The target is a helix-turn-helix DNA-binding protein from the Terrabacteria group, or possibly one domain of it. The binder is an antibody Fv.

Target sequence: MNKYEVNIYDQIARNIKKYRHEAGITQAVLAERVGVSHEFIRRIESKKGAKTFSVDTIWKISLALNIEVGKLFEIDIDEVVNS

Starting design: VH: EVQLVQSGAEVKKPGASVKVSCKASGYNIGYHKTYWVRQAPGQGLEWIGEILKQLGYTNFNEKFKSRATLTVDTSTSTAYLELSSLRSEDTAVYYCARYPRYDYWGQGTLVTVSS VL: DIQMTQSPSSLSASVGDRVTITCKASQNIKNALAWFQQKPGKAPKGLIYSISKLQSGVPSRFSGSGSGTDFTLTISSLQPEDFATYYCQQTYSLRPTFGQGTKVEIK

This is the structural model for those sequences.
Amino acid sequence: MNKYEVNIYDQIARNIKKYRHEAGITQAVLAERVGVSHEFIRRIESKKGAKTFSVDTIWKISLALNIEVGKLFEIDIDEVVNS
Amino acid sequence: EVQLVQSGAEVKKPGASVKVSCKASGYNIGYHKTYWVRQAPGQGLEWIGEILKQLGYTNFNEKFKSRATLTVDTSTSTAYLELSSLRSEDTAVYYCARYPRYDYWGQGTLVTVSS
Amino acid sequence: DIQMTQSPSSLSASVGDRVTITCKASQNIKNALAWFQQKPGKAPKGLIYSISKLQSGVPSRFSGSGSGTDFTLTISSLQPEDFATYYCQQTYSLRPTFGQGTKVEIK
């Protein structure tokens, strides 16, 4: 991978935030649907710190957002997350 | 084709229970949230609760939480709403709908509670 | 709970008129606002989600706008098939709530 590629967990986190906003729900609502703490979702979506999370967690989030899990893995060069 | 078909109208006495079914075709009901909404005669829409079977997630309007049970049977592709301790004010048309955005609705089930 | 208040409660308009229905939330709900149409004897039908996004198959004469606490559904040129009751709904909280409805009658 070249040095300009986004870390896959950072990309998944950006997609989680994107699709959560498209769903019109808060981090707290997403956390409740997934069965995790609000702090867990906040940490995933945070730009600070190294983060990893399980495939099981990614799957559960995709169900809670009602999107195909593959959408969380999209690498979209045309969408720059500014938050 | 996505379709939701509900069970037929029911007449109940106060204190009884009712179980309304919502059979889904054209998608896997376990992977989509199912909403339940009711409408009393001449009144607006009232959200009852929702279920996402695959996550073991349910959420209820507090008004119904002690009396309502939501289940999904994936083998029959059917969601169920059970409402117990019925009162006359529970007389309404009960609807199921699919997430996201309520894009598919069942035809409604009239439940009449009369003493 | 977040209360949703619609106005007017009813209105009468002619075919071709521009119709505007408002919905006010008791607190900021960001973009978590949907609109529904219900014709007599029928199940509700989703029209708009996320304030302004049209559901699939919804005619372009329907539009939504607003932000925060104040939202508007507009029908740019009322058609005979638009005779219905319209509901707003917030999905911001864990407990979605509906407005009380606005009945649109065509003269």
């Amino acid at each position: 991978m070249n040095k300009y590629e986004v870390n896959i967990y950072d990309q998944i986190a950006r997609n989680i935030k994107k699709y959560r906003h498209e769903a019109g729900i808060t981090q707290a609502v997403l956390a409740e649907r997934v069965g995790v703490s609000h702090e867990f979702i906040r940490r995933i979506e945070s730009k600070k710190g190294a983060k990893t999370f399980s495939v099981d967690t990614i799957w559960k989030i995709s169900l809670a957002l009602n999107i195909e899990v593959g959408k969380l893995f999209e690498i979209d060069i045309d969408e720059v997350v500014n938050s | 084709e996505v379709q939701l078909v509900q069970s037929g109208a029911e007449v109940k006495k106060p204190g009884a229970s009712v179980k309304v079914s919502c059979k889904a075709s054209g998608y896997n009901i376990g992977y989509h949230k199912t909403y339940w909404v009711r409408q009393a005669p001449g009144q607006g829409l009232e959200w009852i609760g929702e279920i996402l079977k695959q996550l073991g997630y349910t959420n209820f309007n507090e008004k119904f939480k002690s009396r309502a049970t939501l289940t999904v049977d994936t083998s029959t592709s059917t969601a169920y709403l059970e409402l117990s301790s019925l009162r006359s004010e529970d007389t309404a048309v009960y609807y199921c709908a699919r997430y996201p955005r309520y894009d598919y609705w069942g035809q409604g089930t009239l439940v009449t509670v009369s003493s | 709970d977040i209360q949703m208040t619609q106005s007017p409660s009813s209105l009468s308009a002619s075919v071709g008129d521009r119709v505007t229905i408002t919905c006010k939330a008791s607190q900021n709900i960001k973009n978590a606002l949907a609109w529904f149409q219900q014709k007599p004897g029928k199940a509700p039908k989703g029209l708009i989600y996320s304030i302004s996004k049209l559901q699939s198959g919804v005619p372009s004469r329907f539009s939504g706008s607003g932000s925060g606490t104040d939202f508007t559904l507009t029908i740019s040129s009322l058609q005979p098939e638009d005779f219905a009751t319209y509901y707003c709904q917030q999905t911001y909280s864990l407990r979605p709530t509906f407005g009380q409805g606005t009945k649109v009658e065509i003269k």

The site combines helical residues (H21–A23, V29, E32–V34, W59, K60, L63, A64) with loop residues (G24–T26, N66). Target residues have no prefix, while H: and L: mark the binder's heavy and light chains, each numbered sequentially. Every structure and binding outcome here is computed, not measured. Each variant is built on, and compared with, the best design so far, called the parent sequence.

## Variant 1

If H:H32Q is introduced, does binding go down?

Prediction: No, it holds steady. The CDR-H1 histidine hydrogen-bonds to N66, whereas glutamine only rests against it, so that bond seems dispensable. The parent sequence stays.

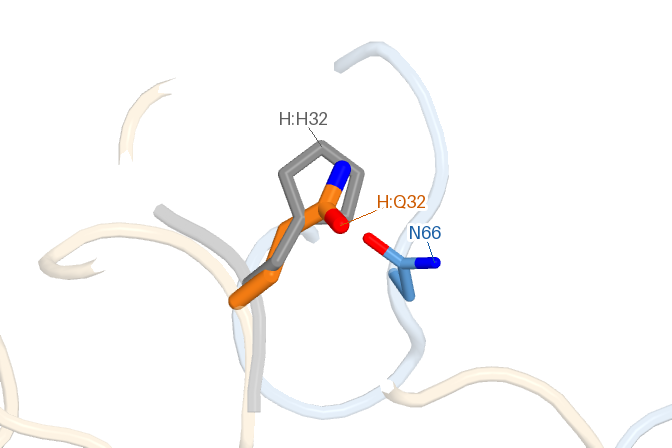
H:H32Q beside N66, with the old side chain gray, the new one orange and the target blue. Here and below, any dashes link polar atoms that lie close in one sampled model; the text goes by what most predictions agree on, which may be fewer bonds.

## Variant 2

Briefly, what does H:L55M + H:R101T do to binding?

Prediction: It impairs it. In the parent sequence, H:L55 of CDR-H2 lies against K60, L63 and A64, and H:R101 of CDR-H3 grazes E22. Flexible methionine may fill leucine's place poorly, but the variant cannot be placed reliably, and either mutation could be responsible.

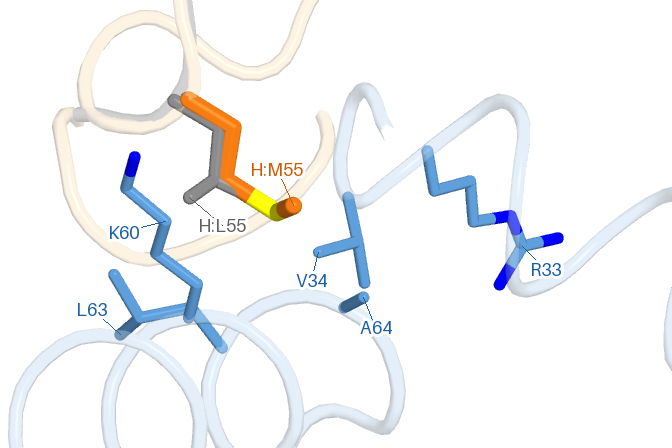
H:L55M overlaid on the parent pose, near K60, L63 and A64.

## Variant 3

Does H:L52E + H:L55F hurt binding?

Prediction: Yes, it hurts. Both CDR-H2 leucines face L63 and A64, H:L52 only lightly. A charge and a bulky ring could each be awkward on this nonpolar patch, though the variant's pose is too uncertain to show it.

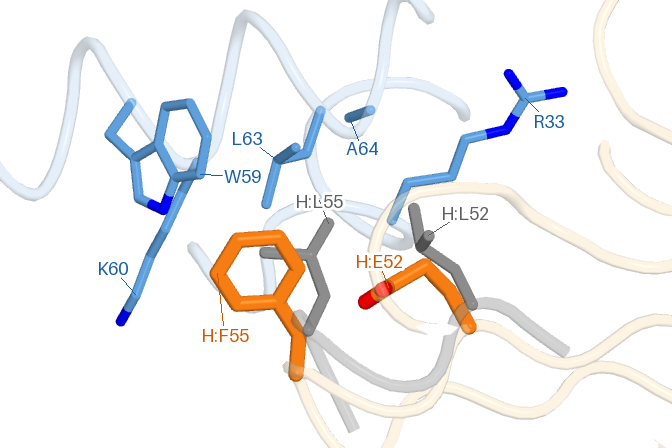
H:L52E + H:L55F overlaid on the parent pose, near W59, K60, L63 and A64.

## Variant 4

Does H:L52Q + L:S93G strengthen, weaken or preserve binding?

Prediction: It weakens it. H:L52 brushes L63 and A64, and L:S93 in CDR-L3 brushes V29. Glutamine adds polarity beside nonpolar residues and glycine may loosen its loop, but no dependable pose emerges to test either idea.

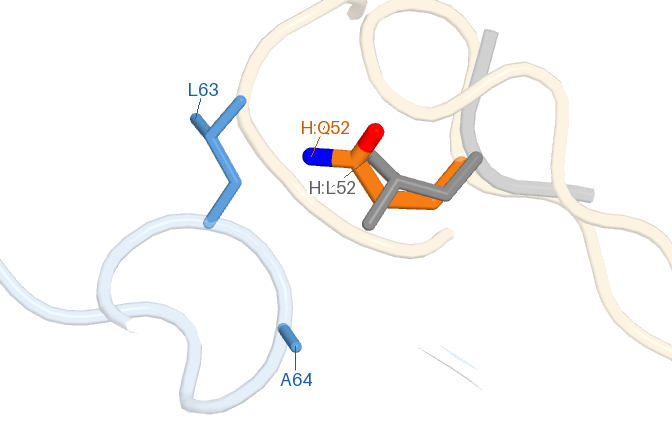
H:L52Q near L63 and A64.

## Variant 5

True or false: H:Y57H strengthens binding.

Prediction: False; binding gets weaker. The CDR-H2 tyrosine lies against E32 and R33, and with histidine the binder finds no convincing placement. Tyrosine's larger ring probably covers these long side chains better.

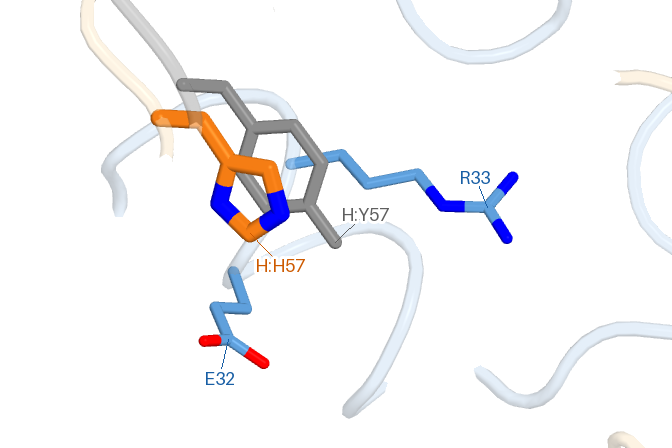
H:Y57H beside E32 and R33.

## Variant 6

Is L:S93R bad news for binding?

Prediction: Yes, binding suffers. Serine only skims V29, and the arginine variant's pose is uncertain. A long, charged side chain may be hard to accommodate beside that valine.

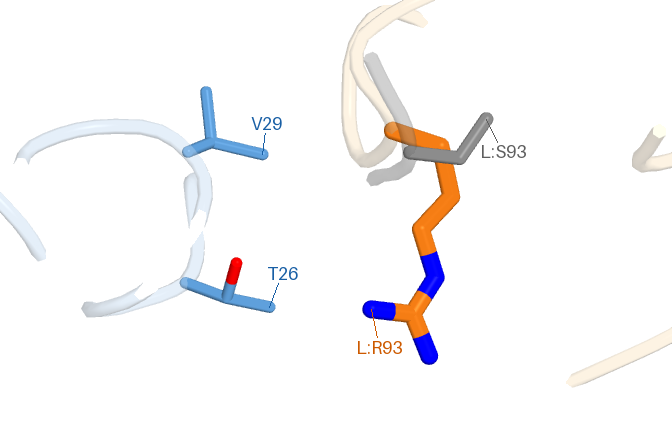
L:S93R near T26 and V29.

## Variant 7

If H:H32Q + H:L55I is introduced, does binding go down?

Prediction: Yes, it drops, and no reliable pose remains. Since H:H32Q alone is neutral, suspicion falls on isoleucine. Its branch next to the backbone may spoil the fit that leucine has with K60, L63 and A64.

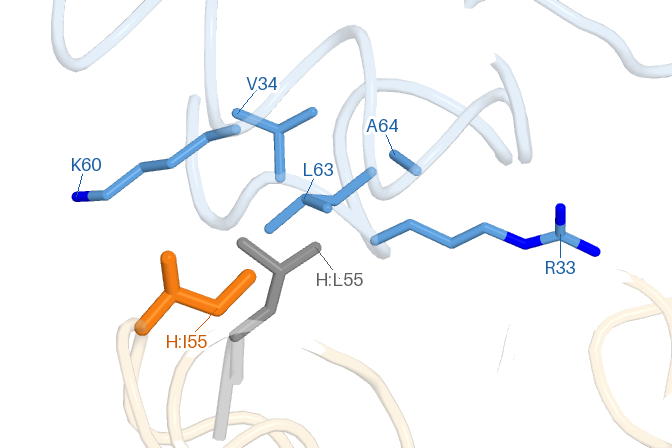
H:L55I near K60, L63 and A64.

## Variant 8

In short, how does H:K33I + H:R101N affect binding?

Prediction: It improves it. H:K33 in CDR-H1 holds a positive charge close to R33, while isoleucine packs against that arginine. Asparagine gives up the faint touch of H:R101 on E22. Elsewhere, H:E50 forms a salt bridge with R33, H:P100 meets A23, and L:S50 hydrogen-bonds to the H21 backbone.

Relief of charge repulsion is a plausible cause, although neither mutation is tested alone. Both enter the parent sequence.

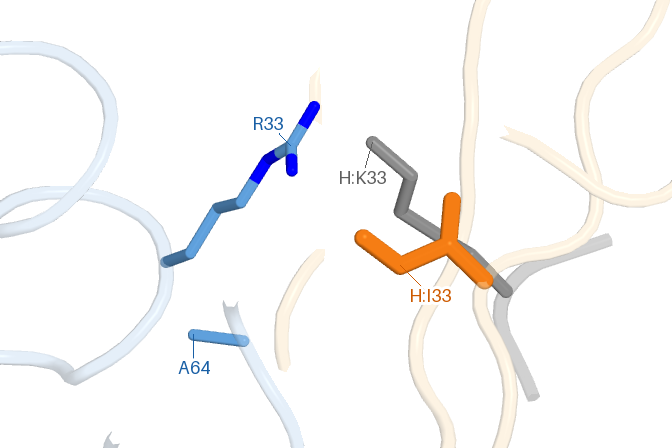
H:K33I near R33 and A64.

## Variant 9

Does H:Y31L + L:Y92H hurt binding?

Prediction: No, it helps. In CDR-H1, tyrosine touches W59 and L63, while leucine keeps only L63. In CDR-L3, histidine preserves tyrosine's packing and backbone hydrogen bond with T26. H:P100 loses its contact with A23. These contacts do not explain the gain, and the credit cannot be divided. Both mutations are carried forward.

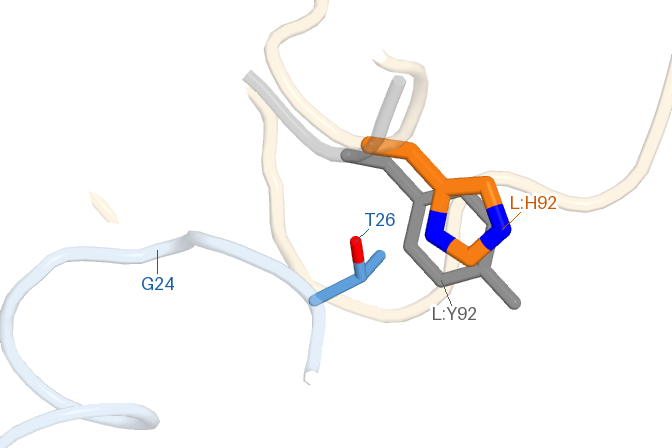
L:Y92H beside G24 and T26.

## Variant 10

Is H:L52A + H:Y99F expected to strengthen, weaken or preserve binding?

Prediction: It weakens it. Alanine loses the contact of H:L52 with L63. In CDR-H3, phenylalanine keeps the backbone hydrogen bond to N66 and adds packing on I25 and R33. H:H32 also settles against N66, and H:I33 and H:L55 against A64. Losing the leucine or the tyrosine hydroxyl may outweigh these additions, so the parent sequence stays.

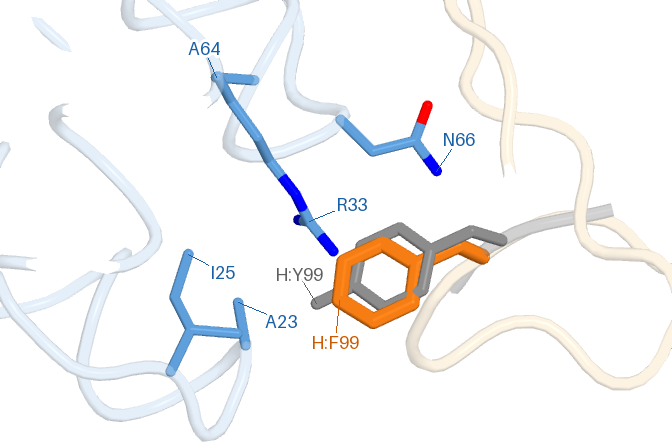
H:Y99F among I25, R33 and N66.

## Variant 11

True or false: H:L55A strengthens binding.

Prediction: False; binding gets weaker. Leucine presses against K60 and L63, whereas alanine hardly reaches R33 and K60. This single mutation suggests that leucine's nonpolar bulk matters here.

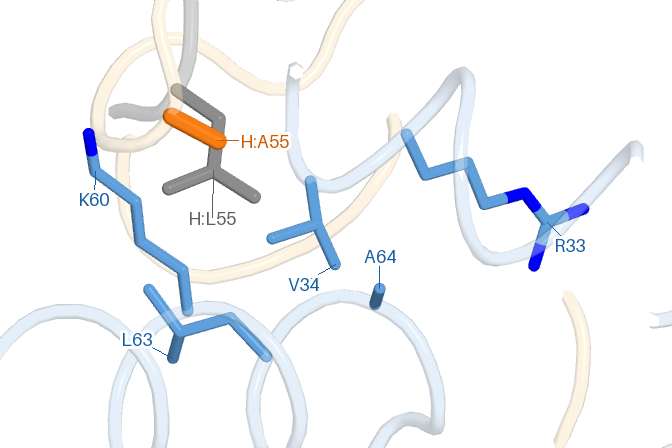
H:L55A near R33, K60 and L63.

## Variant 12

Does H:Y57S + H:P100M spell trouble for binding?

Prediction: Yes, binding suffers. Serine keeps contact with R33 but loses E32. In CDR-H3, methionine retains proline's contact with N66 and adds A23. Loss of the tyrosine ring is a likely cost, consistent with H:Y57H, although methionine may contribute.

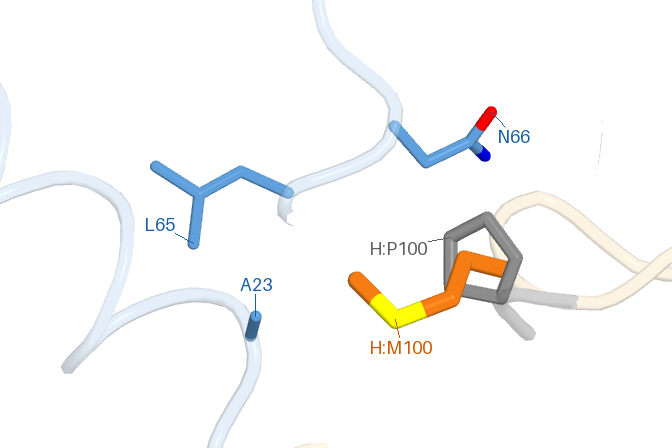
H:P100M near A23 and N66.

## Variant 13

If H:P100G is introduced, does binding go down?

Prediction: No, it goes up. Proline sits against N66, which glycine scarcely touches, so extra contact is not the explanation. Removing the rigid ring may let CDR-H3 settle more comfortably. The mutation joins the parent sequence.

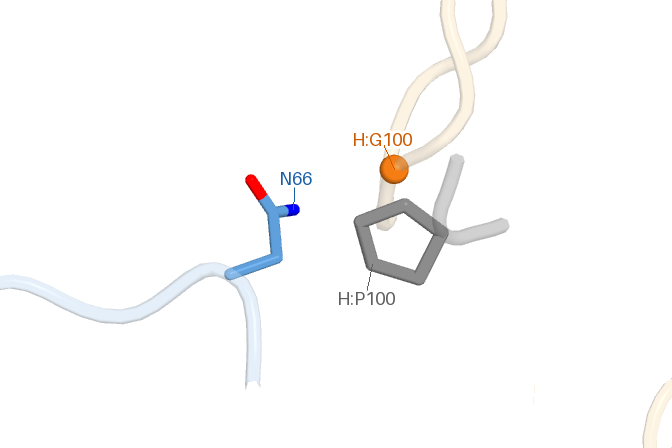
H:P100G beside N66.

## Variant 14

Briefly, what does H:L52I + L:N31R do to binding?

Prediction: It impairs it. L:N31 in CDR-L1 hydrogen-bonds to the backbone of H21, E22 and G24, while arginine makes no lasting contact. Isoleucine only brushes L63 and A64, where leucine packs on L63, and H:I33 loses R33.

Salt bridges from H:E50 to R33 and L:K53 to E22, plus contact between H:L55 and A64, do not compensate. Asparagine's short amide probably suits the exposed backbone, though its role is not isolated.

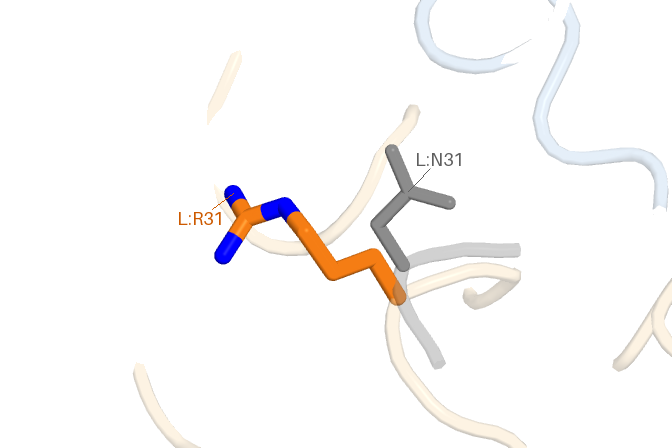
L:N31R with the parent binder overlaid on the new pose, and no target residue close enough to draw.

## Variant 15

Does H:L52I + H:Q54E hurt binding?

Prediction: Yes, it hurts. Isoleucine again trades packing on L63 for glancing contacts. In CDR-H2, H:Q54 touches W59 and L63, but glutamate keeps only L63, perhaps because charge suits this patch poorly. H:L55 gains A64 and H:Y99 gains a backbone hydrogen bond to N66, while L:N31 loses its bonds to E22 and G24. Either mutation could be the cause.

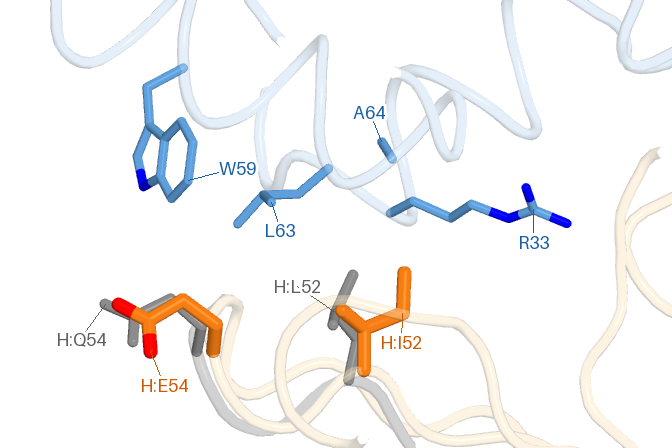
H:L52I + H:Q54E near R33, W59, L63 and A64.

## The overall best

Variant 13 is the best design, carrying H:Y31L + H:K33I + H:P100G + H:R101N + L:Y92H. It is predicted to bind far better than the starting design, with moderate confidence in its interface.

Final design: VH: EVQLVQSGAEVKKPGASVKVSCKASGYNIGLHITYWVRQAPGQGLEWIGEILKQLGYTNFNEKFKSRATLTVDTSTSTAYLELSSLRSEDTAVYYCARYGNYDYWGQGTLVTVSS VL: DIQMTQSPSSLSASVGDRVTITCKASQNIKNALAWFQQKPGKAPKGLIYSISKLQSGVPSRFSGSGSGTDFTLTISSLQPEDFATYYCQQTHSLRPTFGQGTKVEIK

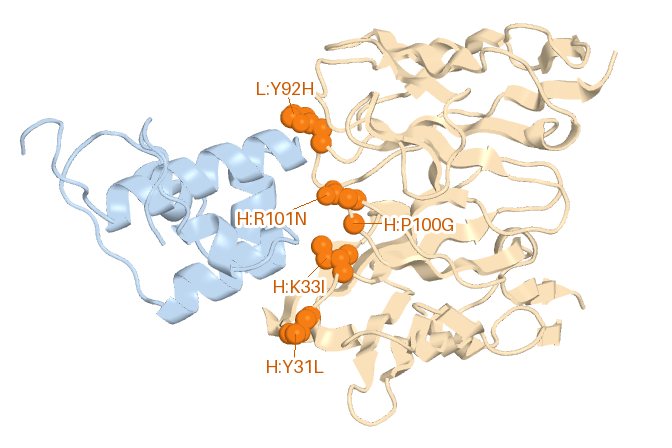
The final complex, with the target pale blue, the binder pale orange and side chains that differ from the start as orange spheres.

## What this target wants

The predictions favor uncharged cover over W59, K60 and L63, supplied by H:L31, H:L52, H:Q54 and H:L55. Leucine at heavy position 55 has the most direct support. Every variant replacing H:L52 also fares worse, though always with a second mutation. At E32 and R33, the favored partners are the ring of H:Y57 and nonpolar H:I33, with no lysine facing the arginine.

On the light chain, the models favor compact polar groups for the target's exposed backbone: L:N31 bonds to H21, E22 and G24, and L:H92 bonds to G24 while resting on T26. L:A32 sits against G24, and L:L94 covers V29 and E32. In CDR-H3, glycine is preferred to proline at position 100.

The predictions argue against shrinking H:L55 or H:Y57 and against arginine at light position 93. Less certainly, they disfavor acidic residues facing L63 and replacing L:N31. Added contacts alone do not ensure better predicted binding.